# Designing a nanobody against a HigA family antidote protein

The target is a HigA family addiction module antidote protein from Brevundimonas.

Target sequence: MKRVVYPDRIQYRWTETDQVAKLAFPAHPGEIIRDEVLPAFGLSIVEVADALNVARPGFNNMLNGKRALTHEMALKIEAAFGVSAEMLTVAQNEYDLARARSRAREITAGIRKRAPFAA

Starting nanobody, numbered sequentially along the chain: QVQLQESGGGLVQAGGSLRLSCVASGRSISDDLMVWFRQAPGKERKFVAAIMTDIINYAESVKGRFTISRDNAKNTVHLQMNSLKPEDTAVYYCHSIDFRRGASYWGKGTQVTVSS

Predicted complex (target, then binder):
């Protein structure tokens, strides 16, 4: 039996509501694919990299959260597996924005409010 | 808050059928990876079936007997279990992976007992 048991690798990120979890530290979509999706469907990294016609090192980096799940990658995953490219890109965007917000003071240093532009 | 509630378990004779339901509240599960697991006493939780979009997978031990399905209008996932065997006796858990938030949820489980 190849798909007998897999552990829950995603720690409980919230205990209360979607709003709390949306503000918490969302996981990188690559890590969700690695830890939940591939095991649920009995797929190996090699099988998926071959199906997507992508190099294994770059694909591994994405699955480890070290590279973004790009729009091109999202389209490839959708074409091969039917998983929504929109969902994948939203997940990556949520991750990226959450990380950027943790550095908001640094990123927005020196930015001042400006008057609206003329129509 | 997000909750998953399983129902439909019970005692049934071998060869019988049960239909499990997992109803979600607090958020839509239409885009989630939804998984059924089962756990016999003293054993680890074992994969039973998964559904995401149109992709479905089953553990080999239940193929041809169990059918996973989703009713997005009712925010519900089902597991139709036919030709039940004593070895199907377990607590069945619904598991939801929220891809957008990178989080997961577990139901409390429903007992299925199959007698000889």
């Amino acid at each position: 039996m190849k798909r007998v048991v897999y552990p829950d690798r995603i720690q409980y990120r919230w205990t209360e509501t979607d709003q709390v979890a949306k503000l918490a530290f969302p996981a990188h979509p690559g890590e969700i694919i690695r830890d939940e999706v591939l095991p649920a469907f009995g797929l190996s990294i090699v099988e998926v990299a071959d199906a997507l016609n992508v190099a294994r090192p770059g694909f591994n980096n994405m699955l480890n959260g070290k590279r973004a799940l790009t729009h091109e990658m999202a389209l490839k995953i959708e074409a091969a597996f039917g998983v929504s490219a929109e969902m994948l890109t939203v997940a990556q965007n949520e991750y990226d924005l959450a990380r950027a917000r943790s550095r908001a003071r640094e990123i927005t240093a020196g930015i001042r409010k400006r008057a609206p532009f003329a129509a | 808050q997000v909750q998953l509630q399983e129902s439909g378990g019970g005692l049934v004779q071998a060869g019988g059928s049960l239909r499990l339901s997992c109803v979600a509240s607090g958020r839509s599960i239409s885009d989630d990876l939804m998984v059924w697991f089962r756990q016999a006493p003293g054993k680890e939780r074992k994969f039973v079936a998964a559904i995401m979009t149109d992709i479905i997978n089953y553990a080999e031990s239940v193929k041809g007997r169990f059918t996973i399905s989703r009713d997005n209008a009712k925010n519900t996932v089902h597991l139709q279990m036919n030709s039940l065997k004593p070895e199907d006796t377990a607590v069945y858990y619904c598991h939801s992976i929220d891809f957008r938030r990178g989080a997961s949820y577990w139901g409390k489980g429903t007992q299925v007992t199959v007698s000889s």

All structures here, and all judgments of whether a change strengthens, weakens or maintains binding, are computed rather than measured.

## Step 1

Q: The binder's N57, in CDR2, hydrogen-bonds to the backbone of target A40 and rests against target F41. What does N57S do to the starting design, our first template?

A: It is predicted to impair binding severely, and no reliable pose emerges. Serine can donate a hydrogen bond, but is probably too short to make this one. The template keeps N57.

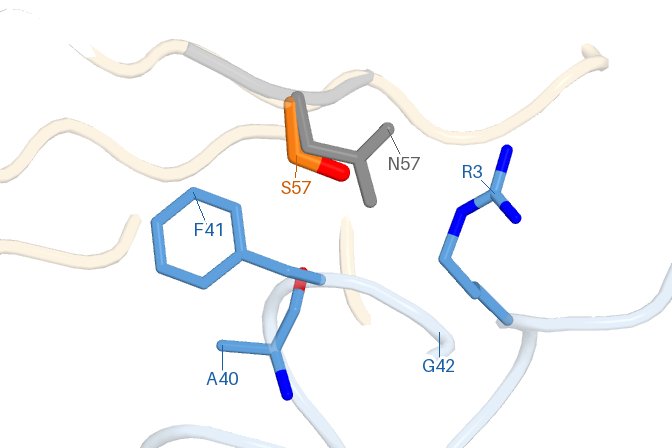
N57S overlaid on the template's pose near target A40 and F41, with the old side chain gray, the new one orange and target residues blue. These views use one predicted model apiece and draw its polar contacts as dashes; a bond that most other predictions lack is treated as absent in the text.

## Step 2

Q: In the binder's CDR3, R100 lies against target V90, while G102 grazes target A27 and I32. How does R100Q with G102R fare?

A: The modelled interaction gets much weaker, with no dependable pose, and both are dropped. Arginine may crowd the glycine's position, but the two effects cannot be separated.

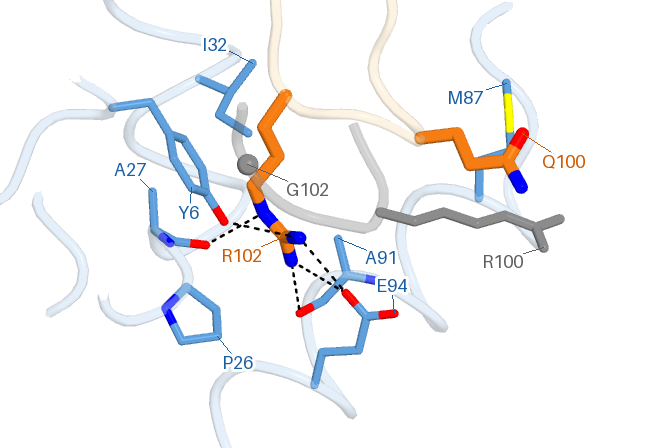
R100Q and G102R near target A27, I32, M87 and E94.

## Step 3

Q: What if N57K puts a long, charged side chain where the binder's asparagine meets target A40 and F41?

A: Predicted affinity decreases sharply, and the binder cannot be placed with confidence. A flexible lysine probably substitutes poorly for a compact amide. The template stands.

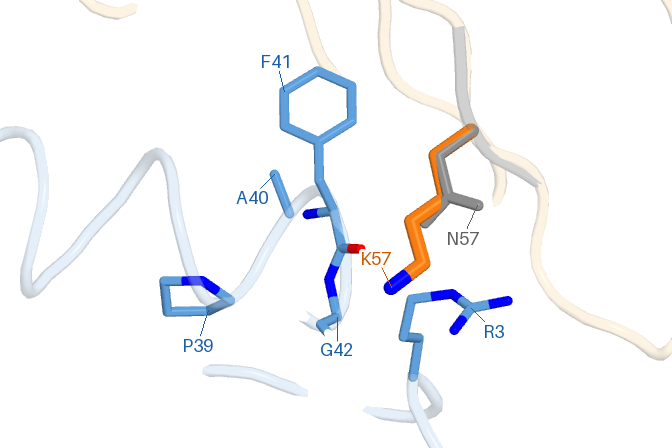
N57K overlaid on the template's pose near target P39, A40 and F41.

## Step 4

Q: The binder's R101 sits near the like charge of target K22, and Y105, also in CDR3, brushes target A21. What follows from R101M with Y105L?

A: Predicted affinity is about unchanged, and the template is kept. M101 lightly touches target F25, P26, A27 and E94, and L105 grazes target Q19. As the pose shifts, binder R100 forms a salt bridge with target E94, and binder T53 hydrogen-bonds to the backbone of target F81 and meets target G82. Binder F99 leaves target P29. The new contacts bring no evident net benefit.

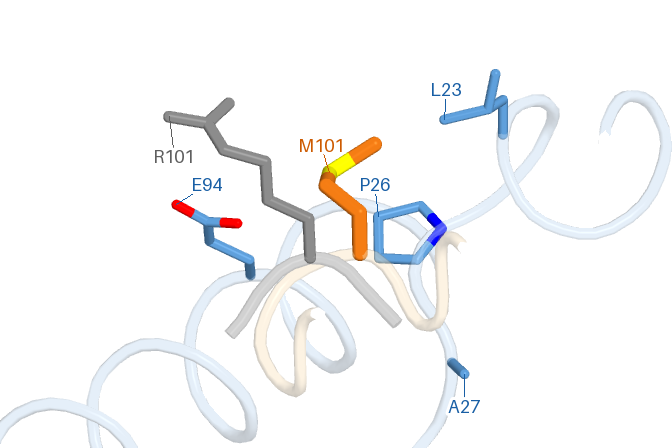
R101M near target P26, A27 and E94, with the old binder overlaid on the new pose.

## Step 5

Q: The binder's F99, in CDR3, nestles among target P29, I32, I33, V37, M87, L88 and A91. What happens when F99E is paired with R101V, which removes the charge near target K22?

A: The modelled interface deteriorates badly, leaving no credible pose, so neither is adopted. Glutamate is the likelier cause, since burying a charge among nonpolar side chains is costly, although this pair does not isolate it.

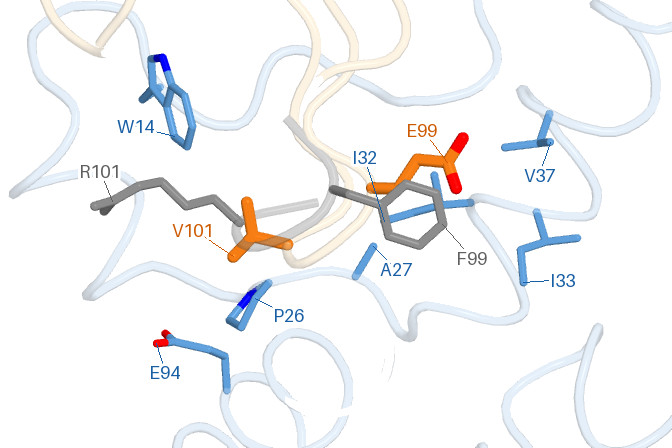
F99E and R101V overlaid on the template's pose near target A27, I32, I33 and V37.

## Step 6

Q: F99A alone puts a small, nonpolar side chain in that same target pocket. How does it compare with the phenylalanine?

A: The variant is expected to be a far weaker binder, and its pose is uncertain. Being nonpolar seems insufficient: the side chain must also fill the space. The template retains F99.

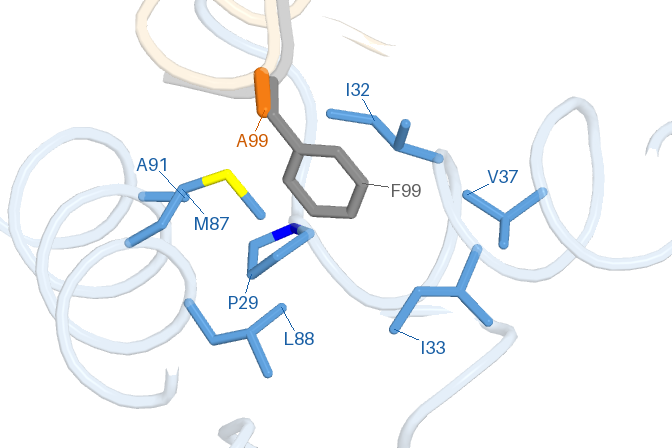
F99A overlaid on the template's pose among target I32, I33, V37, M87 and L88.

## Step 7

Q: The binder's V35, at the end of CDR1, has no consistent contact with the target. What is the effect of V35P?

A: It is predicted to impair binding greatly, with no trustworthy pose, and is discarded. Contacts do not explain this. Proline lacks a backbone NH and may disturb the strand that supports the binding surface.

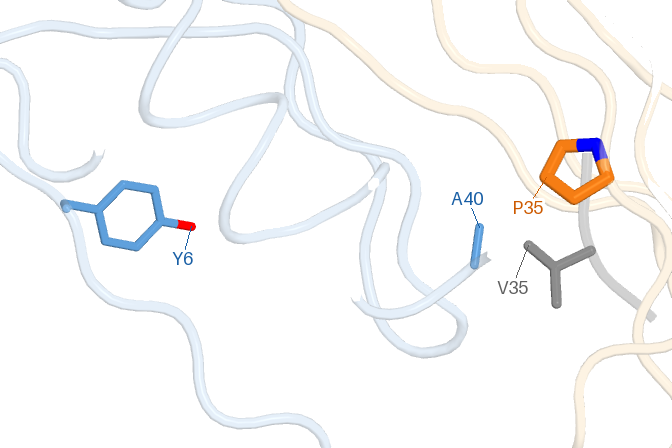
V35P with target Y6 and A40.

## Step 8

Q: The binder's D31, in CDR1, just reaches target M87, and R101 is still near target K22. What do D31P and R101S do together?

A: The modelled interaction stays about as strong, so the template remains. P31 settles against target M87, and the backbone of S101 hydrogen-bonds to that of target A27. The pose shifts, bringing binder T53 to target F81 and G82 and taking binder F99 off target P29. As in step 4, the charge repulsion at position 101 appears to matter little.

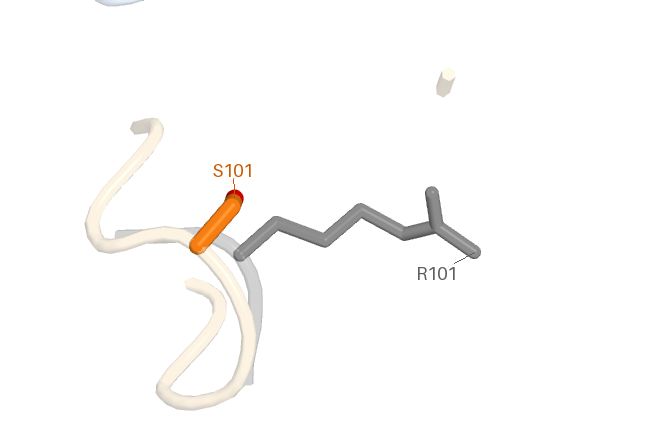
R101S with the old binder overlaid on the new pose and no target residue close enough to draw.

## Step 9

Q: How does G102D alone affect the binder, whose glycine skims target A27 and I32?

A: Predicted affinity decreases, and the substitution is set aside. D102 only brushes target K22 and L23. In the shifted pose, binder T53 again gains target F81 and G82 while binder F99 loses target P29. The loop may need glycine's small size or backbone freedom.

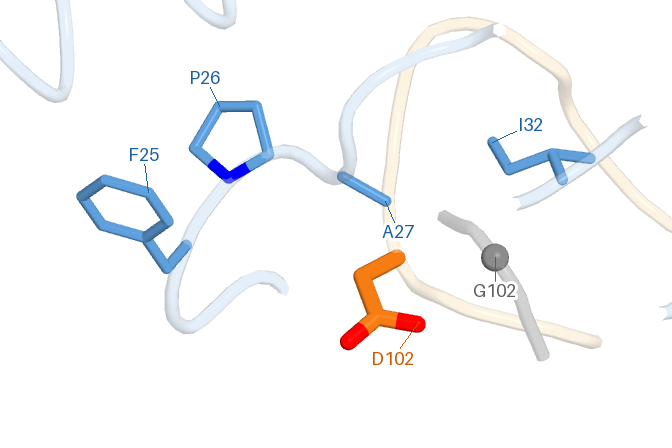
G102D near target F25, P26, A27 and I32.

## Step 10

Q: And G102V, which offers target A27 and I32 a nonpolar side chain in place of that glycine?

A: The modelled interaction gets weaker, so G102 stays. Valine does press against both residues, and the pose moves so that binder F47 meets target P7 and binder T53 engages target F81 and G82. These added contacts do not account for the decline, which again suggests that the loop prefers glycine.

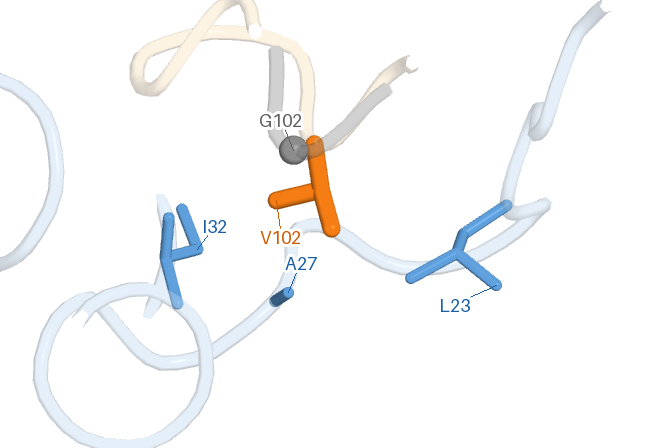
G102V near target L23, A27 and I32, with the old binder overlaid on the new pose.

## Step 11

Q: N57I replaces the binder's amide at target A40 and F41, while G102D replaces the glycine beside target A27 and I32. What is the result?

A: This is expected to be a much weaker binder, with no convincing pose, and is not carried forward. Isoleucine's side chain cannot hydrogen-bond to target A40, which probably adds to the cost of G102D seen in step 9.

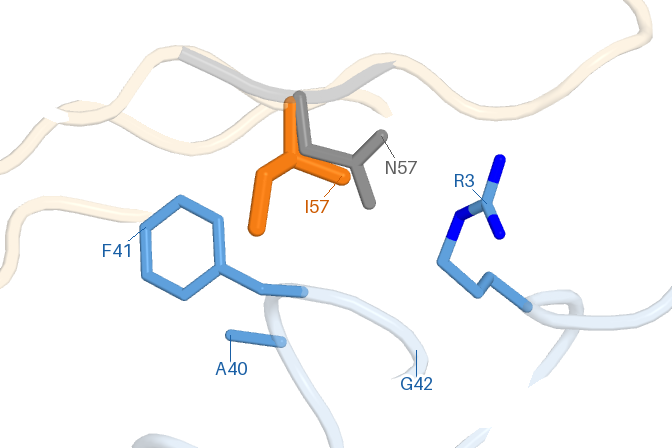
N57I overlaid on the template's pose near target A40, F41 and G42.

## Step 12

Q: In the binder's CDR2, M52 contacts target F41, V83 and M87, and I55 contacts target F41 and F81. What comes of M52L with I55F?

A: The modelled interface improves, and this design becomes the template. L52 sits against target V37, F41 and V83, while F55 keeps target F41 and F81. The pose shifts: binder T53 gains its hydrogen bond to target F81 and contact with target G82, binder A50 leaves target F41, and binder F99 leaves target P29 and I33.

Leucine and an aromatic ring plausibly fit this phenylalanine-rich patch more snugly, though neither can be credited alone. The T53 bond is unlikely to be the whole explanation, since it also appeared in steps that brought no gain.

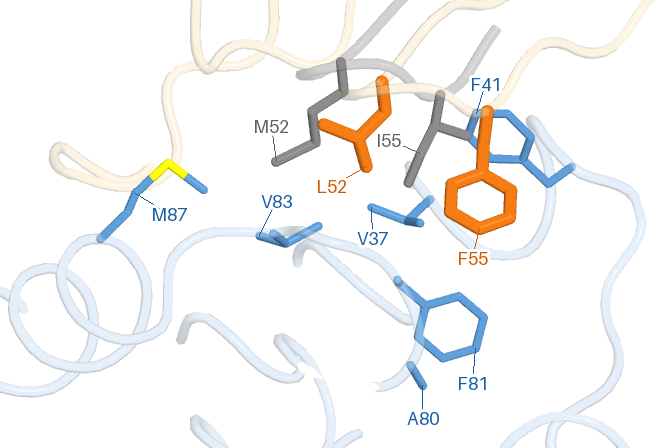
M52L and I55F near target V37, F41, F81 and V83.

## Step 13

Q: In the new template, binder N57 still engages target A40 and F41, and binder R101 grazes target P26. How does N57R with R101W perform?

A: Predicted affinity decreases steeply, and both are rejected. Yet R57 hydrogen-bonds to the backbones of target P39 and A40 and lies against target A40 and F41. W101 rests on target P26, and the shifted pose returns binder A50 to target F41. The contacts do not explain the loss. Either bulky residue could be responsible, so a bond to target A40 is no guarantee of a good fit.

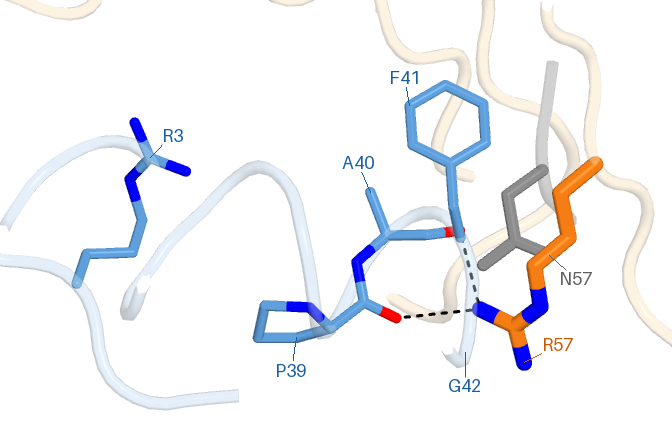
N57R near target P39, A40, F41 and G42.

## Step 14

Q: The binder's L33, in CDR1, lies against target E36, V37, A40 and F41, and G102 now shares a backbone hydrogen bond with target A27. What about L33N with G102Q?

A: The modelled interaction gets far weaker and yields no reliable pose, leaving the template as it was. Either could contribute: asparagine brings a polar group to a mostly nonpolar patch, and glutamine may restrict the CDR3 loop.

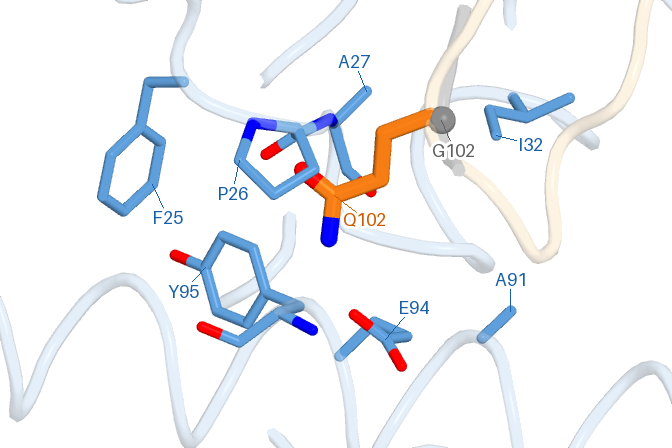
G102Q overlaid on the template's pose near target P26, A27 and I32.

## Step 15

Q: The binder's T53, in CDR2, hydrogen-bonds to the backbone of target F81 and touches target G82 and V83. What happens when T53V joins N57K, at the position that meets target A40 and F41?

A: The pair is predicted to impair binding and is not kept. V53 still touches target G82 and V83, and K57 still touches target F41, but both hydrogen bonds vanish. New contacts from binder E44 to target R3 and binder A50 to target F41 apparently fail to compensate. Since N57K was unfavorable alone, the share due to T53V is unclear.

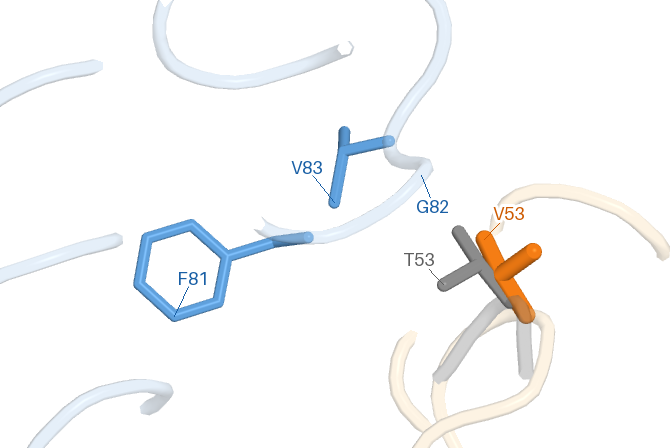
T53V near target F81, G82 and V83, with the old binder overlaid on the new pose.

## Step 16

Q: What does L33H do by itself, where the binder's leucine meets target E36, V37, A40 and F41?

A: The modelled interface deteriorates sharply, and no pose can be trusted. A flat, polar imidazole probably matches this patch less well than leucine does. L33 stays in the template.

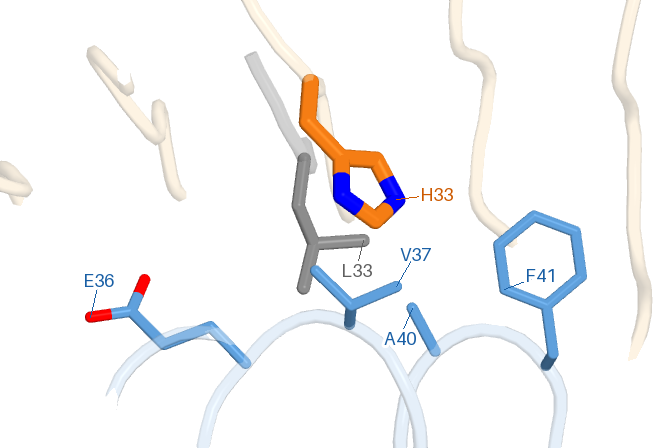
L33H near target E36, V37, A40 and F41.

## Step 17

Q: T53I alters the binder's threonine at target F81, G82 and V83, and R101Y alters the arginine that brushes target P26. How do they fare together?

A: The variant is expected to be a weaker binder, so the template holds. I53 keeps target G82 and V83 but loses the hydrogen bond to target F81. Y101 leans on target E94, and binder A50 regains target F41. Together with step 15, this suggests that the threonine hydroxyl matters, though neither step isolates it.

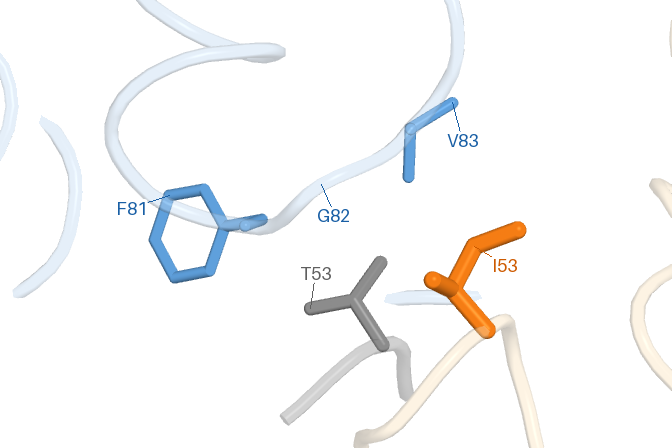
T53I near target F81, G82 and V83.

## Step 18

Q: In this template, the binder's F99 contacts target I32, V37 and M87. What does the larger ring of F99W do?

A: It is predicted to improve binding, and is carried into the template. W99 keeps those partners and also reaches target I33, V83 and L88, while binder I97 gains target I32. The indole probably fills the pocket more fully, consistent with the large predicted loss for alanine.

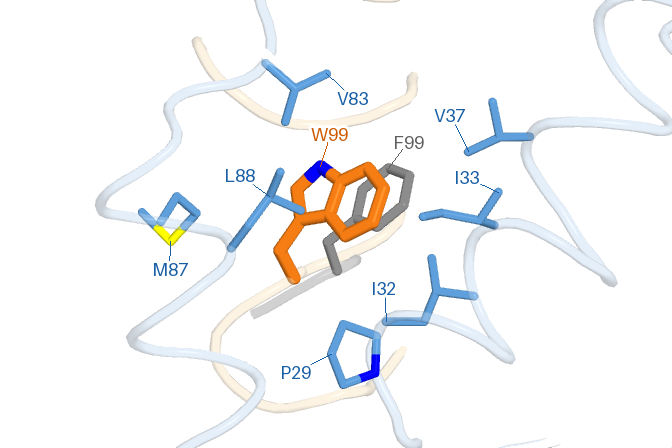
F99W among target I32, I33, V37, V83, M87 and L88.

## The resulting design

The best design overall carries M52L, I55F and F99W. It is expected to be a much stronger binder than the start, although its modelled interface is only moderately certain.

Final sequence: QVQLQESGGGLVQAGGSLRLSCVASGRSISDDLMVWFRQAPGKERKFVAAILTDFINYAESVKGRFTISRDNAKNTVHLQMNSLKPEDTAVYYCHSIDWRRGASYWGKGTQVTVSS

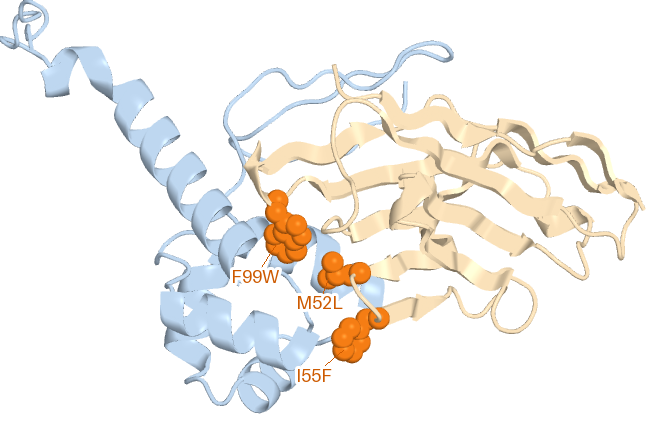
The final complex, with the target pale blue, the binder pale orange and the side chains that differ from the start as orange spheres.

## What this target wants

The predictions favor a binder that fills the target's nonpolar surface. Binder position 99 needs a large aromatic side chain, with tryptophan the best tried, for the pocket formed by target I32, I33, V37, V83, M87 and L88. Leucine at binder position 33, and the pairing of L52 with F55, suit the neighboring patch around target V37, F41 and F81.

Beside this core, the predictions favor compact polar residues that reach the target's backbone: binder N57 for target A40 and, less certainly, binder T53 for target F81. Glycine is preferred at binder position 102, beside target A27, while position 101 appears to tolerate methionine or serine without clear benefit.

The models argue against small or charged residues at binder position 99, polar ones at 33, proline at 35, and every replacement tried for N57 or G102. Additional contacts alone do not ensure higher predicted affinity.